# Mutating an antibody interface with a Mesorhizobium DUF6894 protein

The target was a DUF6894 domain-containing protein from an unclassified Mesorhizobium: MNRYFFDVYNSDGQVLDDDGQFFESRDRARAEALRILHDIARDEMPDRDLVKLTVKVRSDGGAQMFEASLILTSGWSA

The starting binder was an antibody Fv: VH: EVQLLESGGGLVQPGGSLRLSCAASGFTKLSPEESWVRQAPGKGLEWVSAISSKSGLIYYADSVKGRFTISRDNSKNTLYLQMNSLRAEDTAVYYCAKDSLMIWYWGQGTLVTVSS VL: DIQMTQSPSSLSASVGDRVTITCRASQSIDYYLNWYQQKPGKAPKLLIYAASSRPSGVPSRFSGSGSGTDFTLTISSLQPEDFATYYCQQDLWNYPLTFGQGTKVEIK

Modelled complex:
Amino acid sequence: MNRYFFDVYNSDGQVLDDDGQFFESRDRARAEALRILHDIARDEMPDRDLVKLTVKVRSDGGAQMFEASLILTSGWSA
Amino acid sequence: EVQLLESGGGLVQPGGSLRLSCAASGFTKLSPEESWVRQAPGKGLEWVSAISSKSGLIYYADSVKGRFTISRDNSKNTLYLQMNSLRAEDTAVYYCAKDSLMIWYWGQGTLVTVSS
Amino acid sequence: DIQMTQSPSSLSASVGDRVTITCRASQSIDYYLNWYQQKPGKAPKLLIYAASSRPSGVPSRFSGSGSGTDFTLTISSLQPEDFATYYCQQDLWNYPLTFGQGTKVEIK
């Protein structure tokens, strides 16, 4: 088991994970980052033309090992 | 540091109403999901309802649809459950639960007793 | 809806015993499974998340394994404070959230 930290970025700014979570592998931590991203995306209020959400995964040594973003853009057609 | 505190439980007759509250504090990370989960005396855990914090998407168990209403006051960081048309089978300890990065935290529970 | 079935419903064991509790999901939930411990009059306490991950402060005698539909909670050497009821819970993205019916671990 290794510790991974999940920093979240949305339109309001960033929230750093100072607690961390334990997973058996980088692949499990990557999968969890995608789950967190989808969960946060479900709660976002799409009242603007651009929404960007990002989860960055840091290892216990502090190095970023994974990053994922969801981007919604919208606009009226001319 | 994370704390959830339920209140509003009590004794009520069948057909009556109660409103439960859950005050949250100490959540420093995004916490998009909140749920009510109940436990009848001597029984297992049963999910009741959920709401997403910003978007207000709402979900109910079939057993409570049309009778219970979940809501939140974001300015008070408080979750509510309005329970109407209460039945004896609604007797349970009601817990609120709230996630932080998909890790769920629970309050101490509040007892609702529905009895003649 | 995803149904969770625990086995056994109850068991009696002595301090020092190895205890194994199983949980089966009605469809694959990958590894999105939590285990909780609950003592009478208390709220559930998270023991294991993501099938096998242990939060800070949970003793190492608790371990979880499995993926897909079949999951196991193991207590390697039962302690006096471990006599409680244990619940599994699927934590896949969609509601309803569903719990196993519980396993009561009692002193022999």
């Amino acid at each position: 088991m290794n510790r991974y930290f999940f920093d979240v970025y949305n339109s309001d700014g960033q929230v750093l994970d100072d607690d961390g979570q334990f997973f058996e592998s980088r692949d499990r931590a990557r999968a969890e980052a995608l789950r967190i991203l989808h969960d946060i995306a479900r709660d976002e209020m799409p009242d603007r033309d651009l929404v960007k959400l990002t989860v960055k995964v840091r290892s216990d040594g502090g190095a970023q090992m994974f990053e994922a973003s969801l981007i919604l853009t919208s606009g009226w057609s001319a | 540091e994370v704390q959830l505190l339920e209140s509003g439980g009590g004794l009520v007759q069948p057909g009556g109403s109660l409103r439960l509250s859950c005050a949250a504090s100490g959540f420093t990370k995004l916490s998009p999901e909140e749920s009510w989960v109940r436990q009848a005396p001597g029984k297992g855990l049963e999910w009741v309802s959920a709401i997403s914090s910003k978007s207000g998407l709402i979900y109910y168990a079939d057993s409570v649809k049309g009778r219970f209403t979940i809501s939140r006051d974001n300015s008070k960081n408080t979750l509510y459950l309005q329970m109407n048309s209460l039945r004896a089978e609604d007797t349970a300890v009601y817990y609120c639960a709230k996630d932080s990065l998909m890790i769920w935290y629970w309050g101490q529970g509040t007892l609702v007793t529905v009895s003649s | 809806d995803i149904q969770m079935t625990q086995s056994p419903s109850s068991l009696s064991a002595s301090v020092g015993d190895r205890v194994t509790i199983t949980c089966r999901a009605s469809q694959s939930i990958d590894y999105y499974l939590n285990w909780y411990q609950q003592k009478p009059g208390k709220a559930p306490k998270l023991l294991i998340y993501a099938a096998s991950s242990r939060p800070s402060g949970v003793p190492s005698r608790f371990s979880g394994s499995g993926s897909g539909t079949d999951f196991t909670l193991t207590i390697s050497s039962l302690q006096p404070e471990d006599f409680a009821t244990y619940y599994c819970q699927q934590d896949l993205w969609n509601y309803p959230l569903t719990f196993g019916q519980g396993t009561k671990v009692e002193i022999k």

The site comprised a helical face from R28 to D43, strand residues including F6, V8 and Q21 to F23, and acidic loops around D12, D17 and E44. Binder residues are marked HC (heavy chain) or LC (light chain) and numbered sequentially along each chain; unmarked residues belong to the target. All structures were modeled, and all binding outcomes were predicted rather than measured.

## The central loops and their flanks

The first mutant combined HC L101N, HC M102A and LC Y95P. HC L101 had rested against D17 and I36, HC M102 against R35, I36 and D39, and LC Y95 had grazed R42. The mutant was predicted to fall far short of the starting design, the initial running best. No reliable complex emerged, perhaps because two neighboring hydrophobic contacts were reduced together.

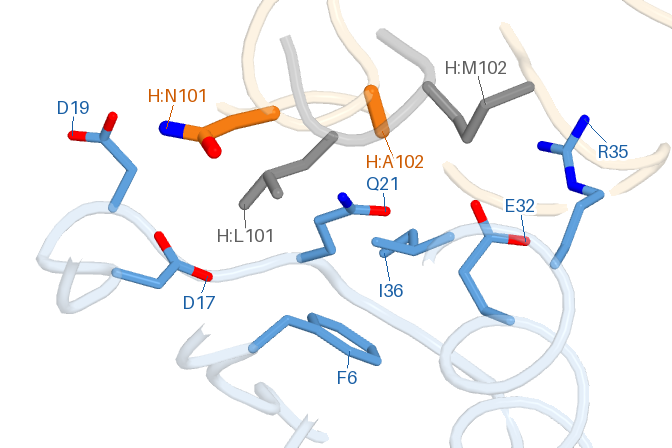
HC L101N and M102A overlaid on the earlier pose near D17, R35 and I36, with old side chains gray, new ones orange and target residues blue. Throughout, dashed lines are the polar contacts of just the one model drawn; the text counts only contacts that most of the models share.

HC D99Y and L101E came next, with LC S53W and W93Q. HC D99 had lain near the like-charged D39, HC L101 against D17 and I36, and LC W93 against R35 and H38; LC S53 had hydrogen-bonded to the F22 backbone. The predicted interface was far less stable, and its geometry uncertain. Glutamate beside D17 may have been repelled, although any of the mutations could have contributed.

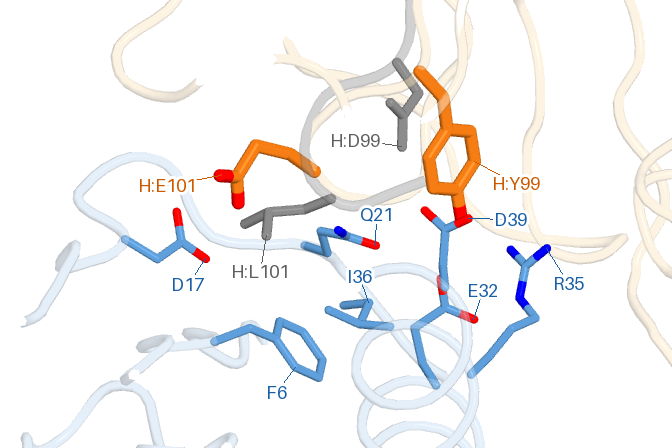
HC L101E and D99Y overlaid on the earlier pose near D17, I36 and D39.

Another mutant paired HC P32R and K54A with LC Y31V and W93L. HC P32 had touched D43, HC K54 had formed salt bridges with D12 and E44, LC Y31 had met R28 and A31, and LC W93 had met R35 and H38. The set was predicted to hinder binding severely. The model found no convincing placement, possibly reflecting the combined loss of salt bridges and aromatic surface.

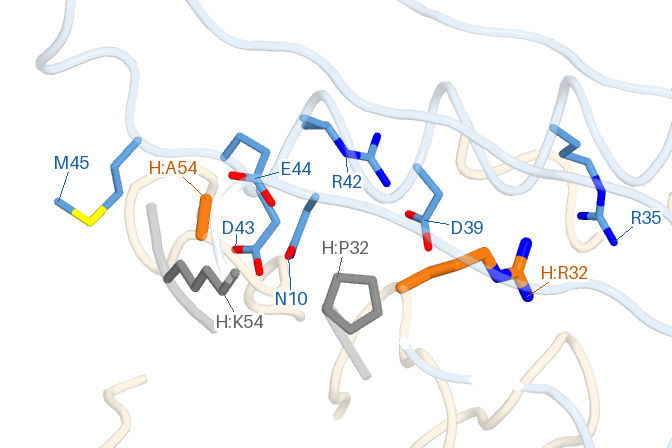
HC K54A and P32R overlaid on the earlier pose near D43 and E44.

HC M102A was then combined with LC Y31F, shortening the methionine against R35, I36 and D39 and removing the hydroxyl from the ring against R28 and A31. This mutant outperformed the running best in the prediction and replaced it. Phenylalanine kept both contacts, alanine only brushed the helix, and HC E33 lost its unfavorable proximity to D39. The loops may have settled more comfortably, but neither mutation could be credited alone.

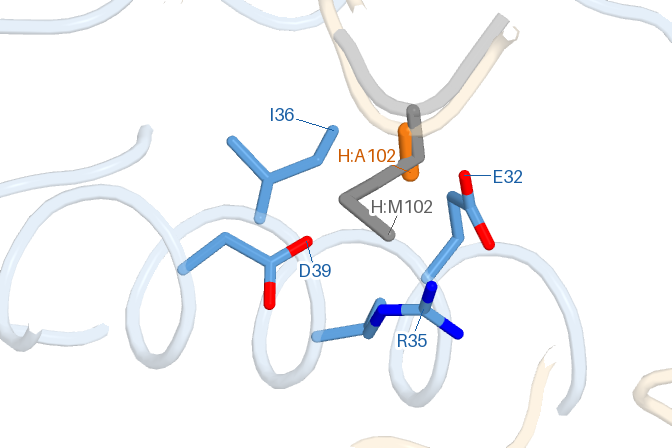
HC M102A beside E32, R35, I36 and D39.

## The helix and the acidic loops

HC S55F, HC Y59I and LC F31E followed. HC S55 had hydrogen-bonded with R42, D43 and D47, HC Y59 had skimmed R42, and LC F31 had lain against R28 and A31. The interface was predicted to be much less stable, with no dependable pose. A bulky ring may have crowded the polar contacts around D43, while glutamate, despite the nearby R28, could not reproduce aromatic packing.

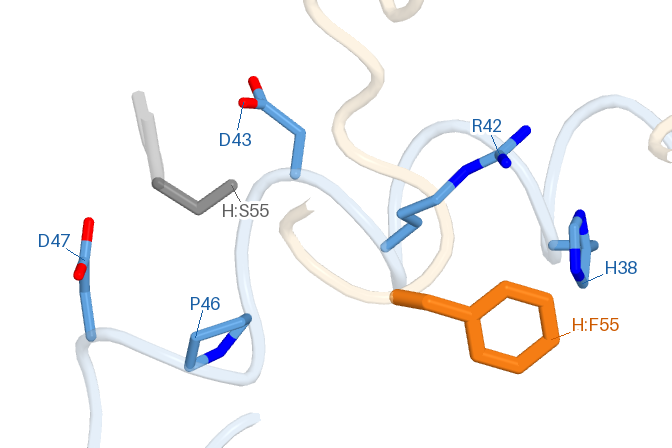
HC S55F overlaid on the earlier pose near R42, D43 and D47.

The next mutant carried HC L101F with LC Y32W, A50M and S56G. HC L101 had contacted D17, Q21 and I36, and LC A50 had met F23 and R28; LC Y32 had only grazed the helix, and LC S56 had grazed F22. The mutations were predicted to hinder binding. HC F101 reached F6, LC W32 packed against A31 and R35, and LC M50 against F23 and R28. However, HC K29 lost its D18 salt bridge and HC E33 again approached D39, suggesting that the added bulk shifted the interface.

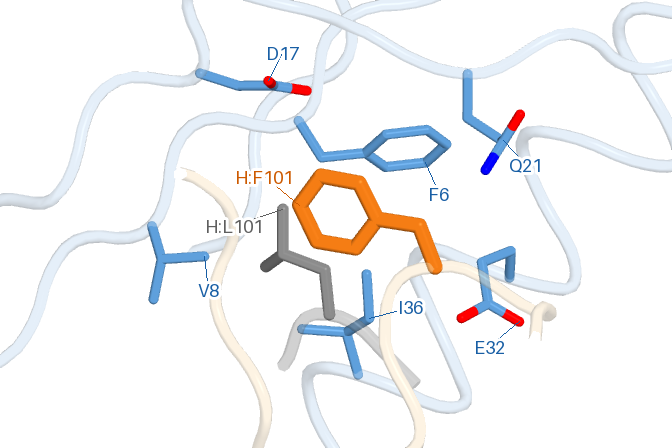
HC L101F among F6, D17, Q21 and I36.

HC K29L and A102V replaced a lysine salt-bridged to D18 and D19 and an alanine barely reaching the helix. In the prediction, the pair underperformed the running best by a wide margin. No trustworthy complex was obtained, so the contacts offered no explanation.

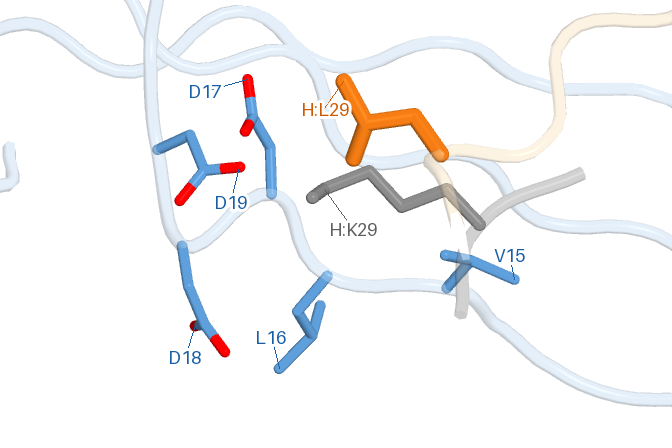
HC K29L beside V15, D17, D18 and D19.

HC A102V was also tested with HC K54R and D99R. HC K54 had paired with D12 and E44, HC D99 had faced D39, and HC A102 had made only glancing contacts. The predicted interface was more stable, and this mutant became the running best. HC R54 kept the salt bridges and added a hydrogen bond to S11, while HC V102 packed against Q21, E32 and I36. HC R99, although near R42, formed a salt bridge with D39. Turning repulsion into attraction probably helped, but that mutation was not tested alone.

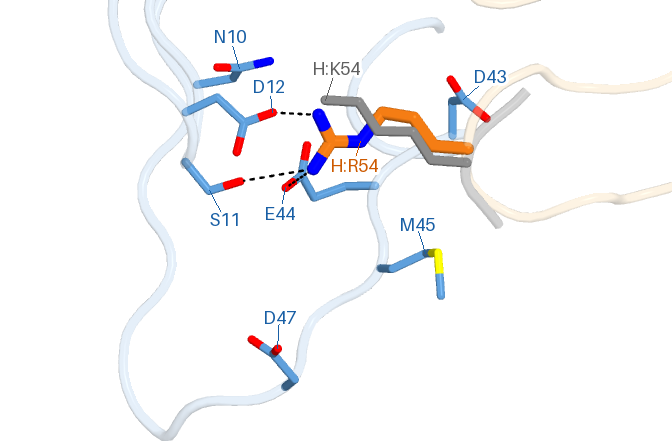
HC K54R near S11, D12, D43 and E44.

LC F31L and Y32T replaced the rings lying against R28 and A31 and against R35, respectively. They were predicted to hinder binding greatly, and left the pose unresolved. Flat rings can cover the long side chains of arginines, which these smaller residues may have done poorly.

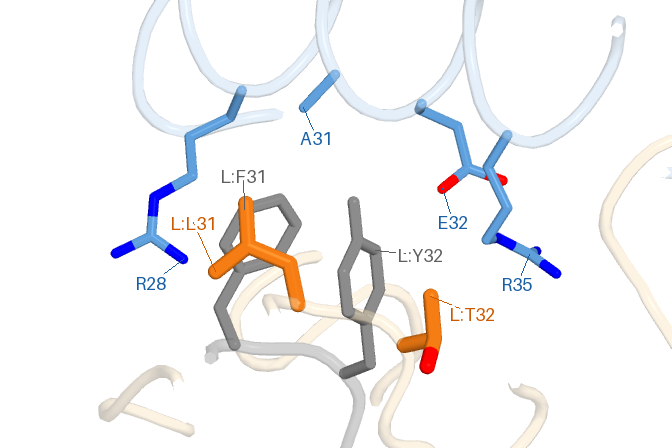
LC F31L and Y32T near R28, A31 and R35.

## The surroundings of D43

HC L30I, P32L, S53G and G56S were introduced together. HC L30 had touched V8, V15 and I40, and HC P32 had touched D39 and D43. The HC S53 backbone had hydrogen-bonded to D43, whereas HC G56 had no stable contact. The mutant was predicted to outperform the running best, and all four mutations were carried forward. HC S56 hydrogen-bonded to both the side chain and backbone of D43 and touched M45, while HC S55 lost its backbone bonds to D43. HC G53 kept its bond, HC I30 retained V8 and V15, and HC L32 made little contact. The new serine was a plausible, though unproven, source of the gain.

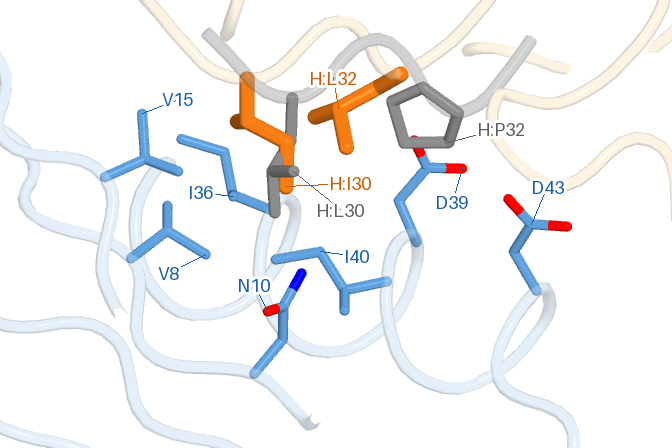
HC L30I and P32L near V8, V15, I40 and D43.

HC S56R and L101V then altered that serine on D43 and the leucine now resting against F6 and D17. The interface was predicted to be less stable. HC R56 kept a backbone bond to D43 but formed no salt bridge, and HC V101 touched I36 instead of F6 and D17. Lost serine hydrogen bonding or the shorter reach of valine could have been responsible.

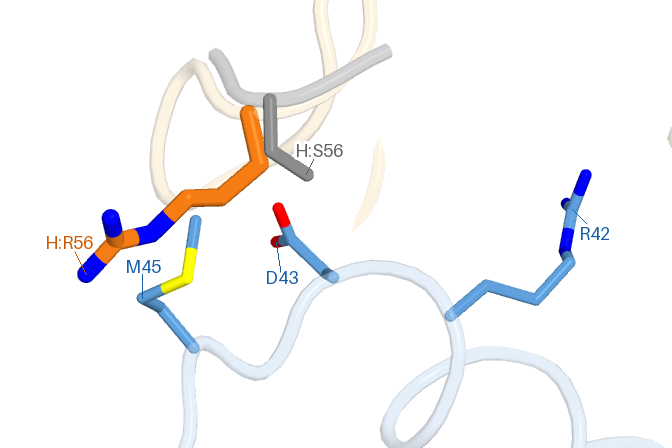
HC S56R beside R42, D43 and M45.

HC L57N and LC W93N replaced a leucine against R42 and a tryptophan spread across R35, I36 and D39. The pair was predicted to hinder binding. The asparagines hydrogen-bonded to the R42 backbone and to D39, respectively, but these bonds apparently did not repay the lost packing.

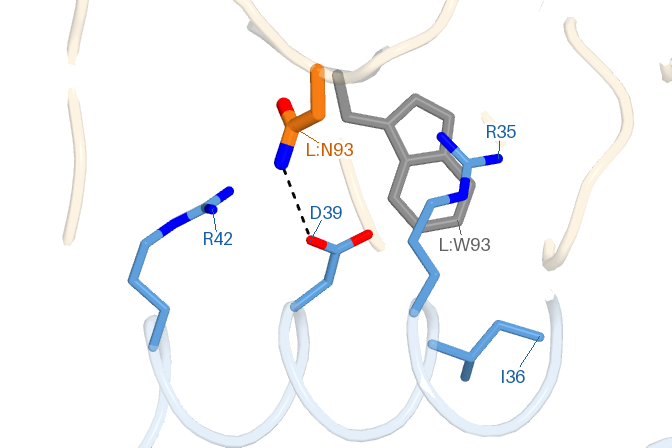
LC W93N near R35, I36, D39 and R42.

## The strand edge and its neighbors

HC V102I and LC A50L enlarged residues touching I36 and F23, respectively. The mutant underperformed the running best in the prediction. HC I102 additionally reached Q21, F23 and E32, and LC L50 kept the contacts alanine had made, but LC Y49 lost its packing against F22 and F23. The larger side chains may have displaced this neighbor.

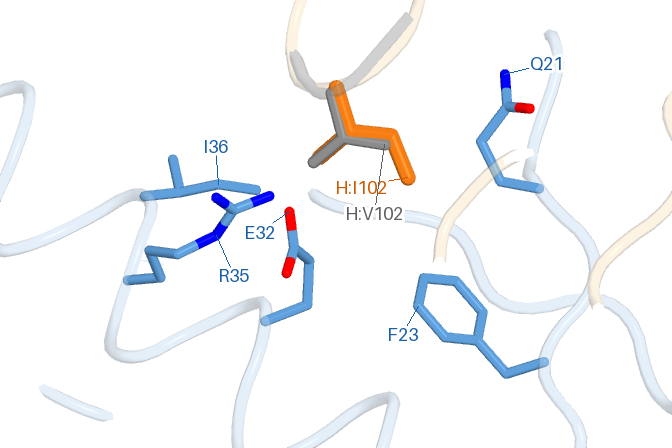
HC V102I among Q21, F23, E32 and I36.

LC F31I, Y32S and S53G removed the ring on R28, the ring on E32 and R35, and the hydroxyl bonded to the F22 backbone. The predicted interface was far less stable. All three replacements scarcely reached the target, and LC A50 lost its backbone bond to R28, suggesting that the light chain had loosened.

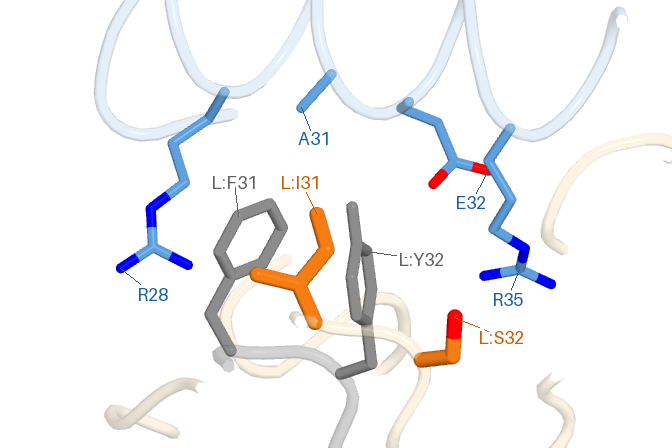
LC F31I and Y32S near R28, A31, E32 and R35.

HC K29L was combined with HC S55G and S100A. HC K29 had packed against D17 and D19 and formed a salt bridge with D19; HC S55 now barely met D43, and HC S100 had no lasting contact. The set was predicted to be roughly binding-neutral and was not adopted. Leucine preserved the packing without the salt bridge, and the other positions stayed largely disengaged. The charge thus appeared dispensable here, leaving the earlier result for HC K29L with A102V unexplained.

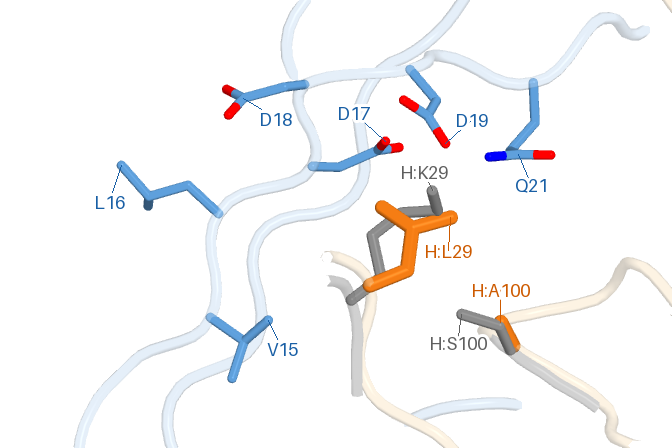
HC K29L and S100A near D17, D19 and Q21.

## The interface as a whole

The overall best design carried HC L30I, P32L, S53G, K54R, G56S, D99R and M102V, with LC Y31F. Its interface was modeled with confidence, and it was predicted to bind far better than the starting design.

Its sequences were: VH: EVQLLESGGGLVQPGGSLRLSCAASGFTKISLEESWVRQAPGKGLEWVSAISGRSSLIYYADSVKGRFTISRDNSKNTLYLQMNSLRAEDTAVYYCAKRSLVIWYWGQGTLVTVSS VL: DIQMTQSPSSLSASVGDRVTITCRASQSIDFYLNWYQQKPGKAPKLLIYAASSRPSGVPSRFSGSGSGTDFTLTISSLQPEDFATYYCQQDLWNYPLTFGQGTKVEIK

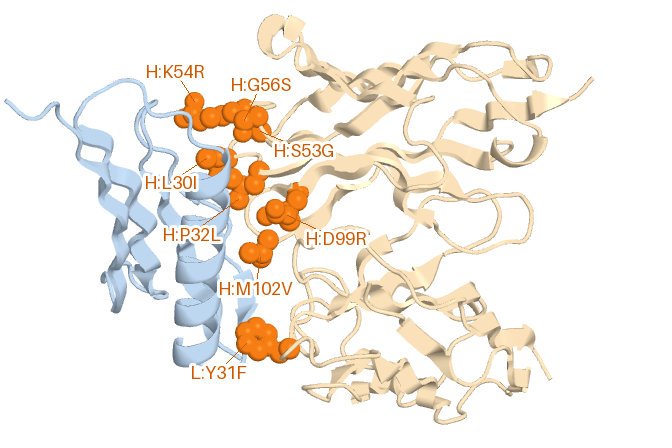
The final complex, with the target pale blue, the binder pale orange and side chains that differ from the start shown as orange spheres.

Because mutations came in groups, the preferences at individual positions remained inferences. The predictions favored positive charge at HC 54, facing D12 and E44, and at HC 99, facing D39, with small residues around D43, including a hydrogen-bonding serine at HC 56. They favored moderate hydrophobic side chains at the center: leucine at HC 101 against F6 and D17, and valine at HC 102 against I36. Aromatic residues at LC 31, 32 and 93 covered the helix around R28 and R35, where LC D91 supplied a salt bridge, while LC Y49 and S53 held the strand edge at F22. The predictions disfavored removing those rings, exchanging packing residues for small polar ones, and adding bulk near D43 or F23, even when a larger side chain made new contacts of its own.